# Side-chain replacements in a minibinder against a RusA family endodeoxyribonuclease

A surface that mixes hydrophobic and charged groups poses a chemical problem: a binder must cover the former without burying the latter unpaired. The site considered here, on a RusA family crossover junction endodeoxyribonuclease, sets leucines and prolines among acidic, basic and amide side chains. All structures and binding effects described below are predicted, not measured.

The target sequence is: MIEFTIPLRPVTKKNHQQIRVNGKTGKRYIAQSEAYREYEQQCELLIPAEYKQRIDRPVNVKAVYYMPQARRVDLTNLNSALHDVLVKAEVLKDDSSLSPRIVVGTDGSRVEVDRDNPRTEVEITEAGE

The starting 63-residue minibinder is: SFKSYDEQIKKIAEYSKDRIIALARKMSPKEIRKRLKILKRNFPKKFFELVRPIVLKVLKEKE

Computed backbone of the complex, before any changes:
């Protein structure tokens, strides 16, 4: 079981994505925003090295997201961003579409409000078979 | 269970200290100043106050 806090305002990828044009081909593509990339880099810094285990077994990821404001936010989008961060930070092994899924549940995950202390409280437990 | 917020922030700053130093040493003084502004804006006040002196020490060593 791994338990830690990310002391940053929770982010999503959807609200920070940009449509950009490849200067060589002229084709449109979706780029991750600078804000999401900074959040990702900050999480790589803040997650203790002892938890960077590249877990390759099925897990439940419980995340309680403390938002700074009582606004509508999609829990699925918060989870998607967090799970990508956990892979990038080497907490979880890369979860490709061609390999067994690693995050098999998000039981207990929810959104809360804390205006003074925005954060994400993360708990990773092995899932049953 | 999670401890108080202040205790969590102190613990995270302690665990992050060596990595923060290593990252700052790879940056130019201009990048360090830019990252300090981002750190102040995006991180909790108490975390920034714990980390700022560490980063400033590295900045002085490069200047």

Each round modifies the running best and is compared with it. The starting design initially fills that role, although it has no reliable modelled position on the target.

## 1. F2M and F43A

These replacements remove aromatic rings from binder loops, where neither phenylalanine has an assignable contact. The predicted effect is that binding gets neither stronger nor weaker. The placement remains uncertain, so little can be inferred about either position, and the starting design stays.

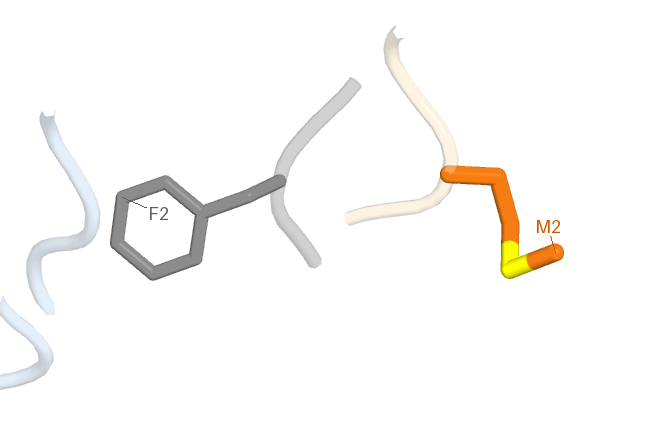
F2M is shown with the old binder overlaid on the new pose, old side chain gray and new orange; target residues, blue in these close-ups, are too distant to draw. The close-ups each come from a single predicted structure, whose polar contacts are dashed; some don't hold up in repeat predictions, and the text doesn't count them.

## 2. S16D

S16D adds negative charge to the binder's first helix, at a serine with no established partner. If it is introduced, binding is predicted to weaken. With neither design reliably placed, contacts offer no explanation, and S16 is kept.

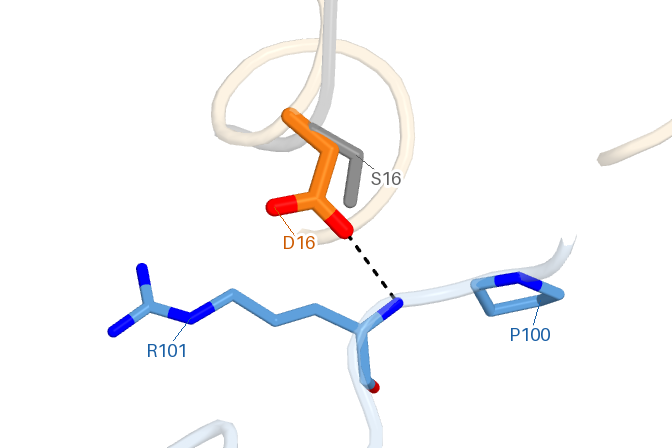
S16D is shown near target P100 and R101, with the old binder overlaid on the new pose.

## 3. R35E and P44D

R35E reverses a charge in the binder's second helix, and P44D replaces a proline in the following loop; neither original residue has known contacts. The predicted interaction benefits greatly, and both replacements enter the running best.

A well-defined complex now emerges. Binder D44 forms a backbone-to-backbone hydrogen bond with target P7, hydrogen-bonds to target N117, and rests against both and P118. Binder E35 makes no persistent contact. Removing proline frees a backbone NH, which may help the loop dock, but the two contributions cannot be separated.

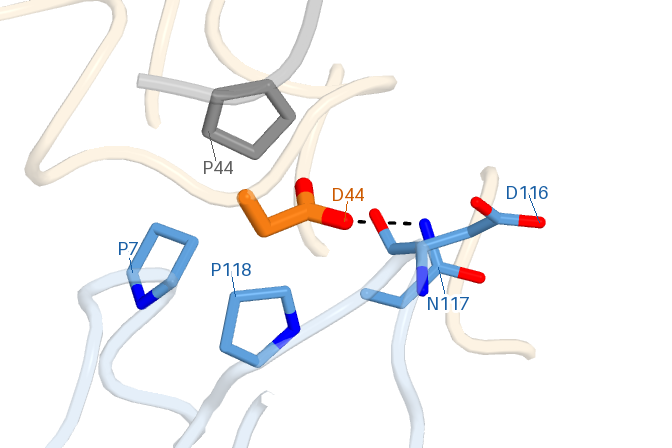
P44D is shown with target P7, D116, N117 and P118.

## 4. F2M

F2M is now tested alone, at a binder phenylalanine that lies against target E3. Applied to the running best, it is predicted to be binding-neutral. Methionine only grazes E3, suggesting that this contact contributes little, and F2 remains.

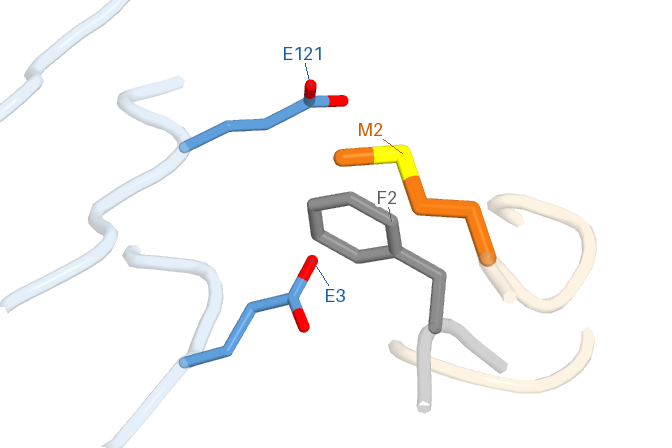
F2M is shown with target E3 and E121.

## 5. F2Y and N42W

F2Y adds a hydroxyl to the ring beside target E3. N42W replaces a second-helix asparagine that hydrogen-bonds to target E38 and, backbone to backbone, to target R9. This variant is predicted to bind much worse and is discarded. It can no longer be placed reliably. Tryptophan may crowd the polar niche of binder N42, although F2Y could share responsibility.

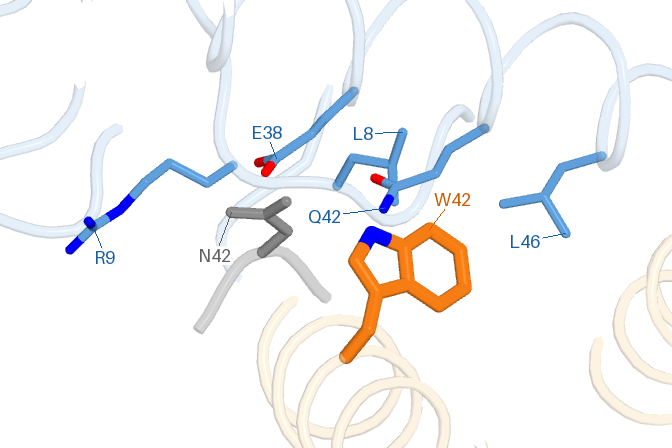
N42W is shown with target L8, R9, E38, Q42 and L46, the variant overlaid on the earlier pose.

## 6. I12L

I12L exchanges isomers in the binder's first helix, where isoleucine nestles against target P7 and L46. The replacement leaves the modelled hold on the target far looser, and I12 is retained. The complex loses its defined arrangement. Since both residues are hydrophobic and equal in size, the position of the branch probably matters to the fit.

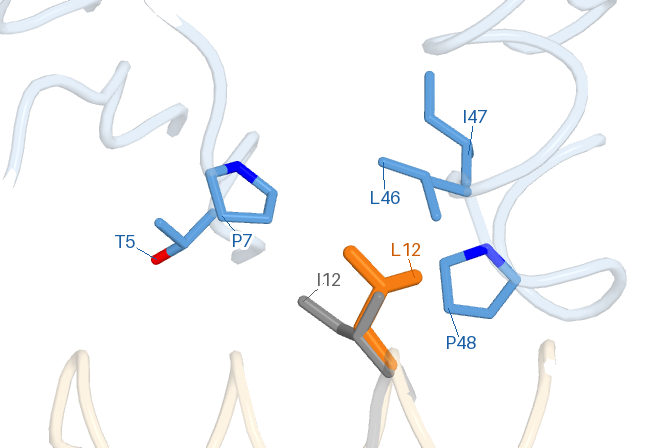
I12L is shown with target T5, P7, L46, I47 and P48, the variant overlaid on the earlier pose.

## 7. F43M

F43M replaces a binder loop phenylalanine that contacts target L8, Q42 and L46. The expected effect is that binding gets much stronger, and the variant becomes the running best.

Methionine keeps only the L8 contact, while binder I12 gains one with target T5. The local contacts alone do not explain the improvement. A slender, flexible side chain may let the binder settle more comfortably than a rigid ring does.

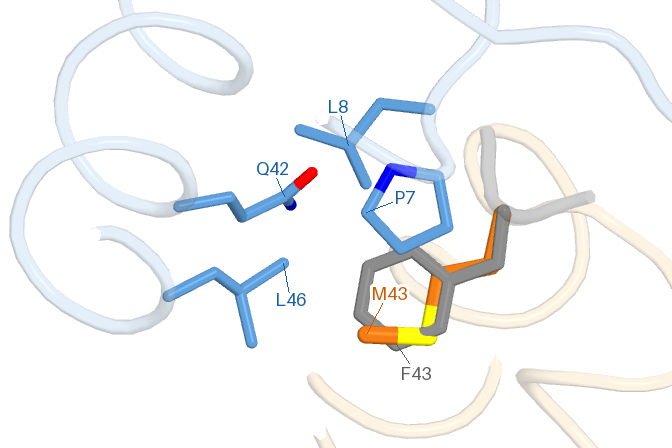
F43M is shown with target P7, L8, Q42 and L46.

## 8. D44S

D44S shortens and neutralizes the binder loop residue that hydrogen-bonds to target P7 and N117. If it is introduced, binding is expected to improve, so serine is carried forward.

S44 preserves these hydrogen bonds and lies against target N117 and P118. Binder Y5 and Y15 gain contacts with target T5 and A49, respectively, and binder K45 forms a backbone hydrogen bond with target D116. Binder I12 loses target T5, and binder R41 loses its backbone bond to target R9. Less bulk and the removal of negative charge near D116 plausibly ease the loop's approach.

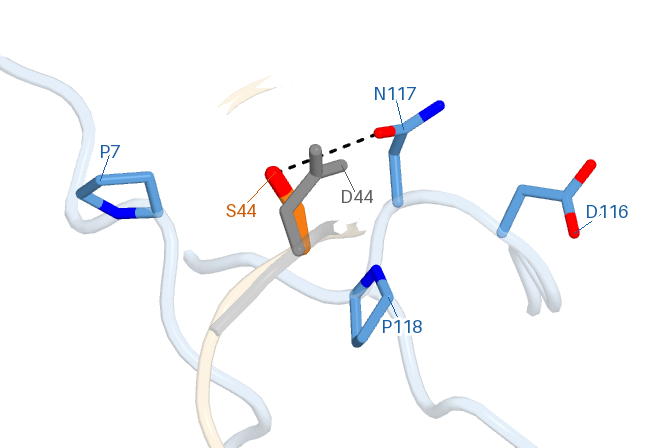
D44S is shown with target P7, D116, N117 and P118.

## 9. S28N

S28N lengthens a binder loop residue that has no lasting contact with the target. The computed interaction is essentially unaffected. Asparagine likewise finds no partner, presumably because it is too remote, and S28 stays.

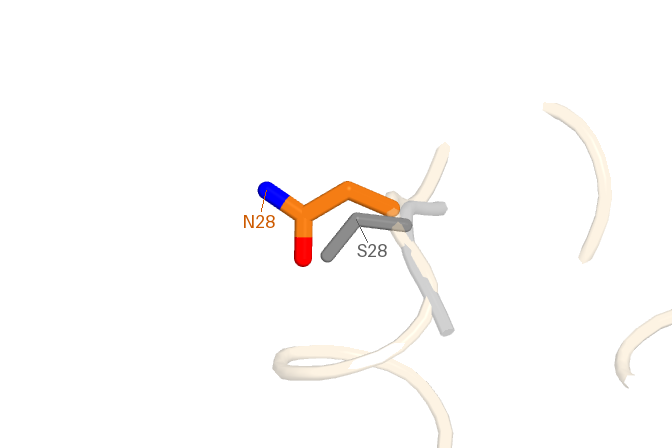
S28N is shown with no target residue near enough to draw.

## 10. R41K

R41K alters the second-helix residue that forms a salt bridge with target E38. Applied to the running best, it is binding-neutral in the prediction. Lysine preserves the bridge, suggesting that either cation serves. R41 is kept.

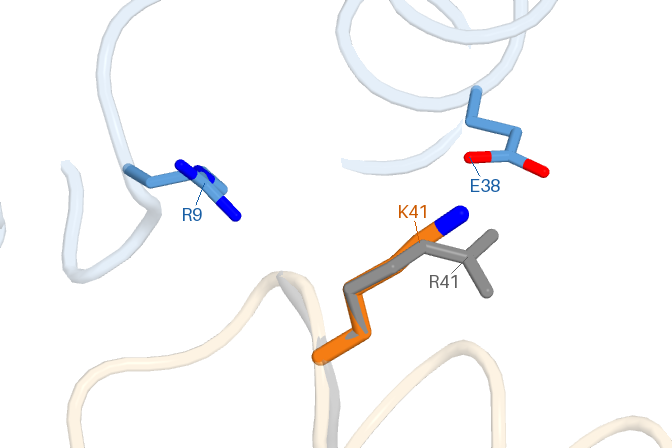
R41K is shown with target R9 and E38.

## 11. K46F

K46F places a ring in the binder's third helix, where lysine touches target N117 and hydrogen-bonds to it through the backbone. The variant is expected to bind worse and is set aside.

Phenylalanine keeps these contacts, and binder Y5 gains a hydrogen bond to N117, but binder S44 and K45 lose theirs. The ring may disturb the polar network around this target asparagine.

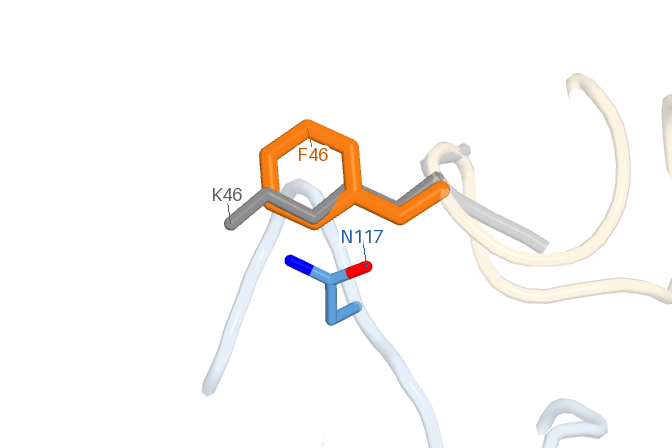
K46F is shown with target N117.

## 12. F47R

F47R introduces charge at a third-helix phenylalanine that rests on target P7 and L46. It leaves the predicted hold far looser and is not adopted. No dependable placement survives, probably because this hydrophobic patch cannot compensate for stripping water from a guanidinium group.

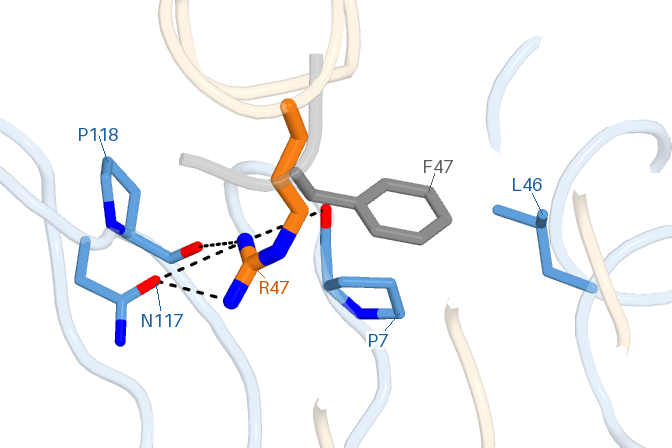
F47R is shown with target P7, L46, N117 and P118.

## 13. R41E and S44H

R41E reverses the charge paired with target E38, while S44H enlarges the serine bonded to target P7 and N117. Binding is predicted to get much weaker, and neither replacement is retained.

Binder H44 keeps these hydrogen bonds and reaches target R119, but binder E41 has no stable partner. Binder I38 and N42 also lose target E38, and binder Y5 loses target N117. Repulsion from E38 is a plausible cause, although histidine's bulk may contribute.

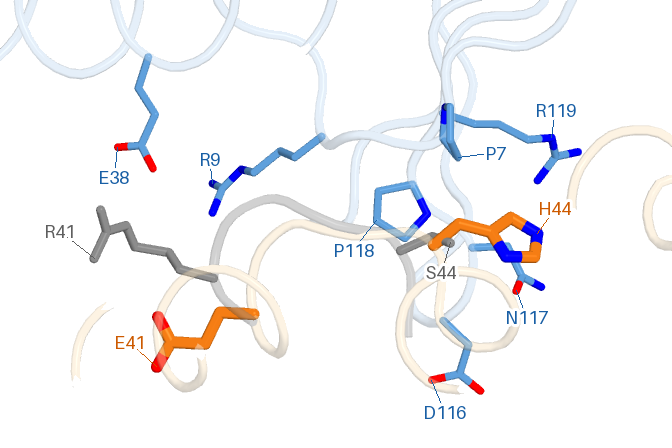
S44H and R41E are shown with target P7, R9, E38, D116, N117, P118 and R119.

## 14. I38K and S44Y

I38K adds charge to a second-helix residue lying against target E38, and S44Y puts a ring beside target P7 and N117. If both are introduced, predicted binding weakens sharply, so the running best stands.

Binder K38 touches target E38 without forming a salt bridge. Binder Y44 contacts target P68 and P118 but lacks the serine's hydrogen bonds. Binder K45 and Y15 lose target D116 and A49, respectively, although binder I12 regains target T5. Tyrosine may displace the loop, but its effect is not isolated.

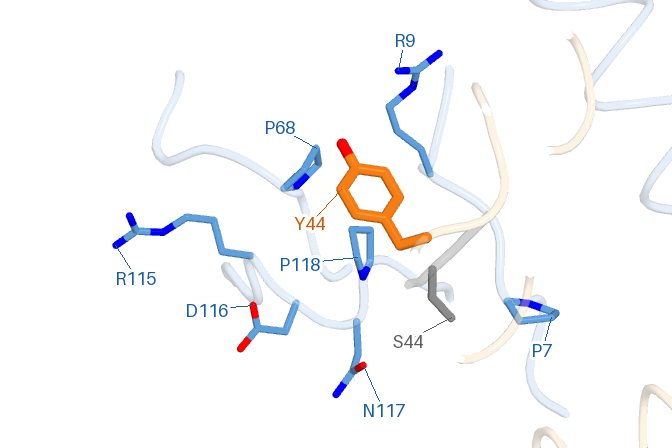
S44Y is shown with target P7, R9, P68, R115, D116, N117 and P118.

## 15. I20G and L23A

Both replacements trim the binder's first helix near target L45, which I20 brushes and L23 contacts more fully. The modelled interaction suffers, and the pair is dropped.

Binder G20 still grazes L45, but A23 no longer reaches it, and binder S44 and K45 lose hydrogen bonds to target N117. Reduced hydrophobic coverage, helix destabilization by glycine, or both could be responsible.

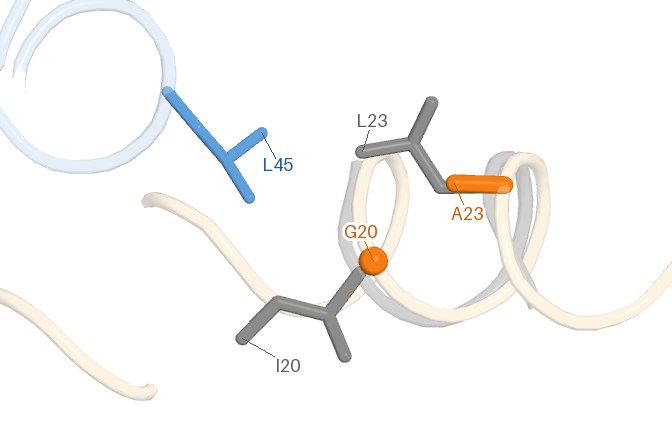
I20G and L23A are shown with target L45.

## 16. R19N and K45R

Binder R19 touches target L45 and hydrogen-bonds to its backbone, but lies near the like charge of target K52. Binder K45 makes backbone hydrogen bonds to target D116 and N117. Applied together, R19N and K45R are predicted to be binding-neutral, and the running best is unchanged.

Binder N19 still touches L45 but loses both the hydrogen bond and the like-charge pairing. Binder R45 adds a salt bridge to D116, and binder R41 regains its backbone bond to target R9. These changes may offset one another, or each may matter little.

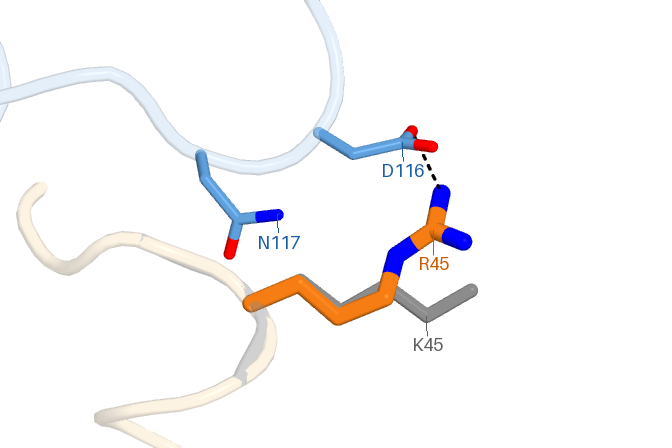
K45R is shown with target D116 and N117.

## 17. S44R

S44R puts a long cation in place of the serine bonded to target P7 and N117. This variant is predicted to bind much worse and is discarded.

Arginine forms a salt bridge with target D116 and bonds to the backbone of target R115 and D116, but abandons P7 and N117. Binder Y5 and Y15 lose target T5 and A49, and binder K45 loses its backbone bond to D116. New contacts from binder I12 and R19 evidently do not compensate. The long side chain appears to push the loop out of register.

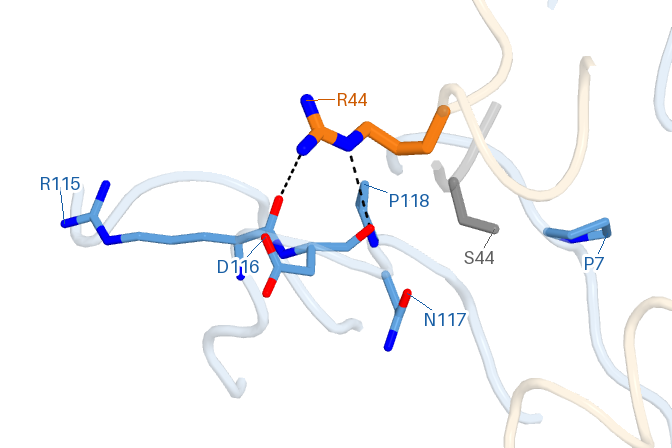
S44R is shown with target P7, R115, D116, N117 and P118.

## 18. S44G

S44G removes the side chain of the same serine beside target P7 and N117. It leaves the predicted hold about as it was, and S44 stays.

Glycine only skims target D116 and P118, the serine's hydrogen bonds disappear, and binder K45 loses its bond to N117. This tolerance suggests that small size matters more at binder position 44 than any particular hydrogen bond.

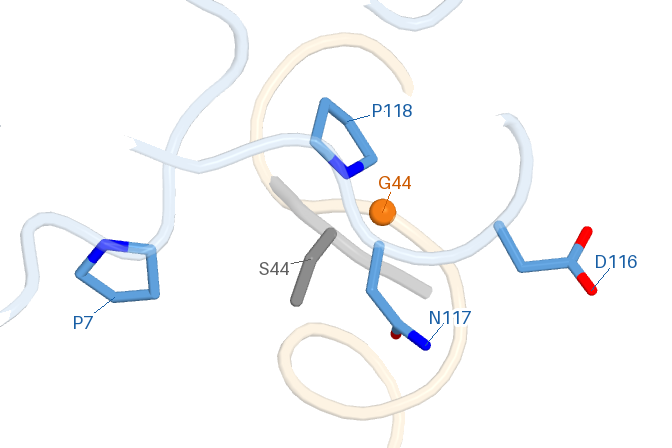
S44G is shown with target P7, D116, N117 and P118.

## What the predictions favor

The best design overall comes from round 8 and carries R35E, F43M and P44S, the last reached through aspartate. It has a confidently modelled interface and is predicted to bind far better than the starting design.

Its sequence is: SFKSYDEQIKKIAEYSKDRIIALARKMSPKEIRKELKILKRNMSKKFFELVRPIVLKVLKEKE

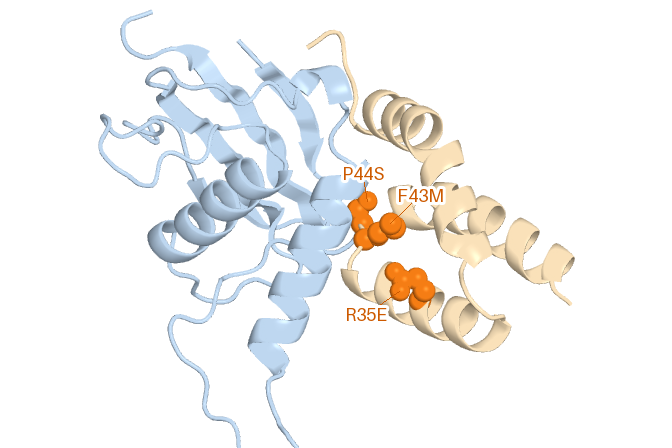
The final complex is shown with the target pale blue, the binder pale orange and side chains differing from the start as orange spheres.

The predictions favor closely fitted hydrophobic groups: isoleucine at binder position 12 and phenylalanine at 47 against target P7 and L46, and methionine at 43 against target L8. Binder L23 covers target L45, though its contribution is not isolated. Binder Y5, Q8 and Y15 extend the interface to target T5 and A49, but their requirements are untested.

In the polar region, the predictions favor serine or glycine at binder position 44, where the loop runs alongside target P7, D116 and N117. Lysine is preferred to phenylalanine at binder position 46. Facing target E38, either arginine or lysine suits binder position 41, with the hydrogen-bonding N42 beside it.

The clearest replacements to avoid are leucine at binder position 12 and arginine at 44 or 47. Evidence from paired replacements also cautions against rings at 42 or 44, an acid at 41, lysine at 38, and trimming 20 and 23 together. An added salt bridge is not expected to help if it unseats the surrounding interface.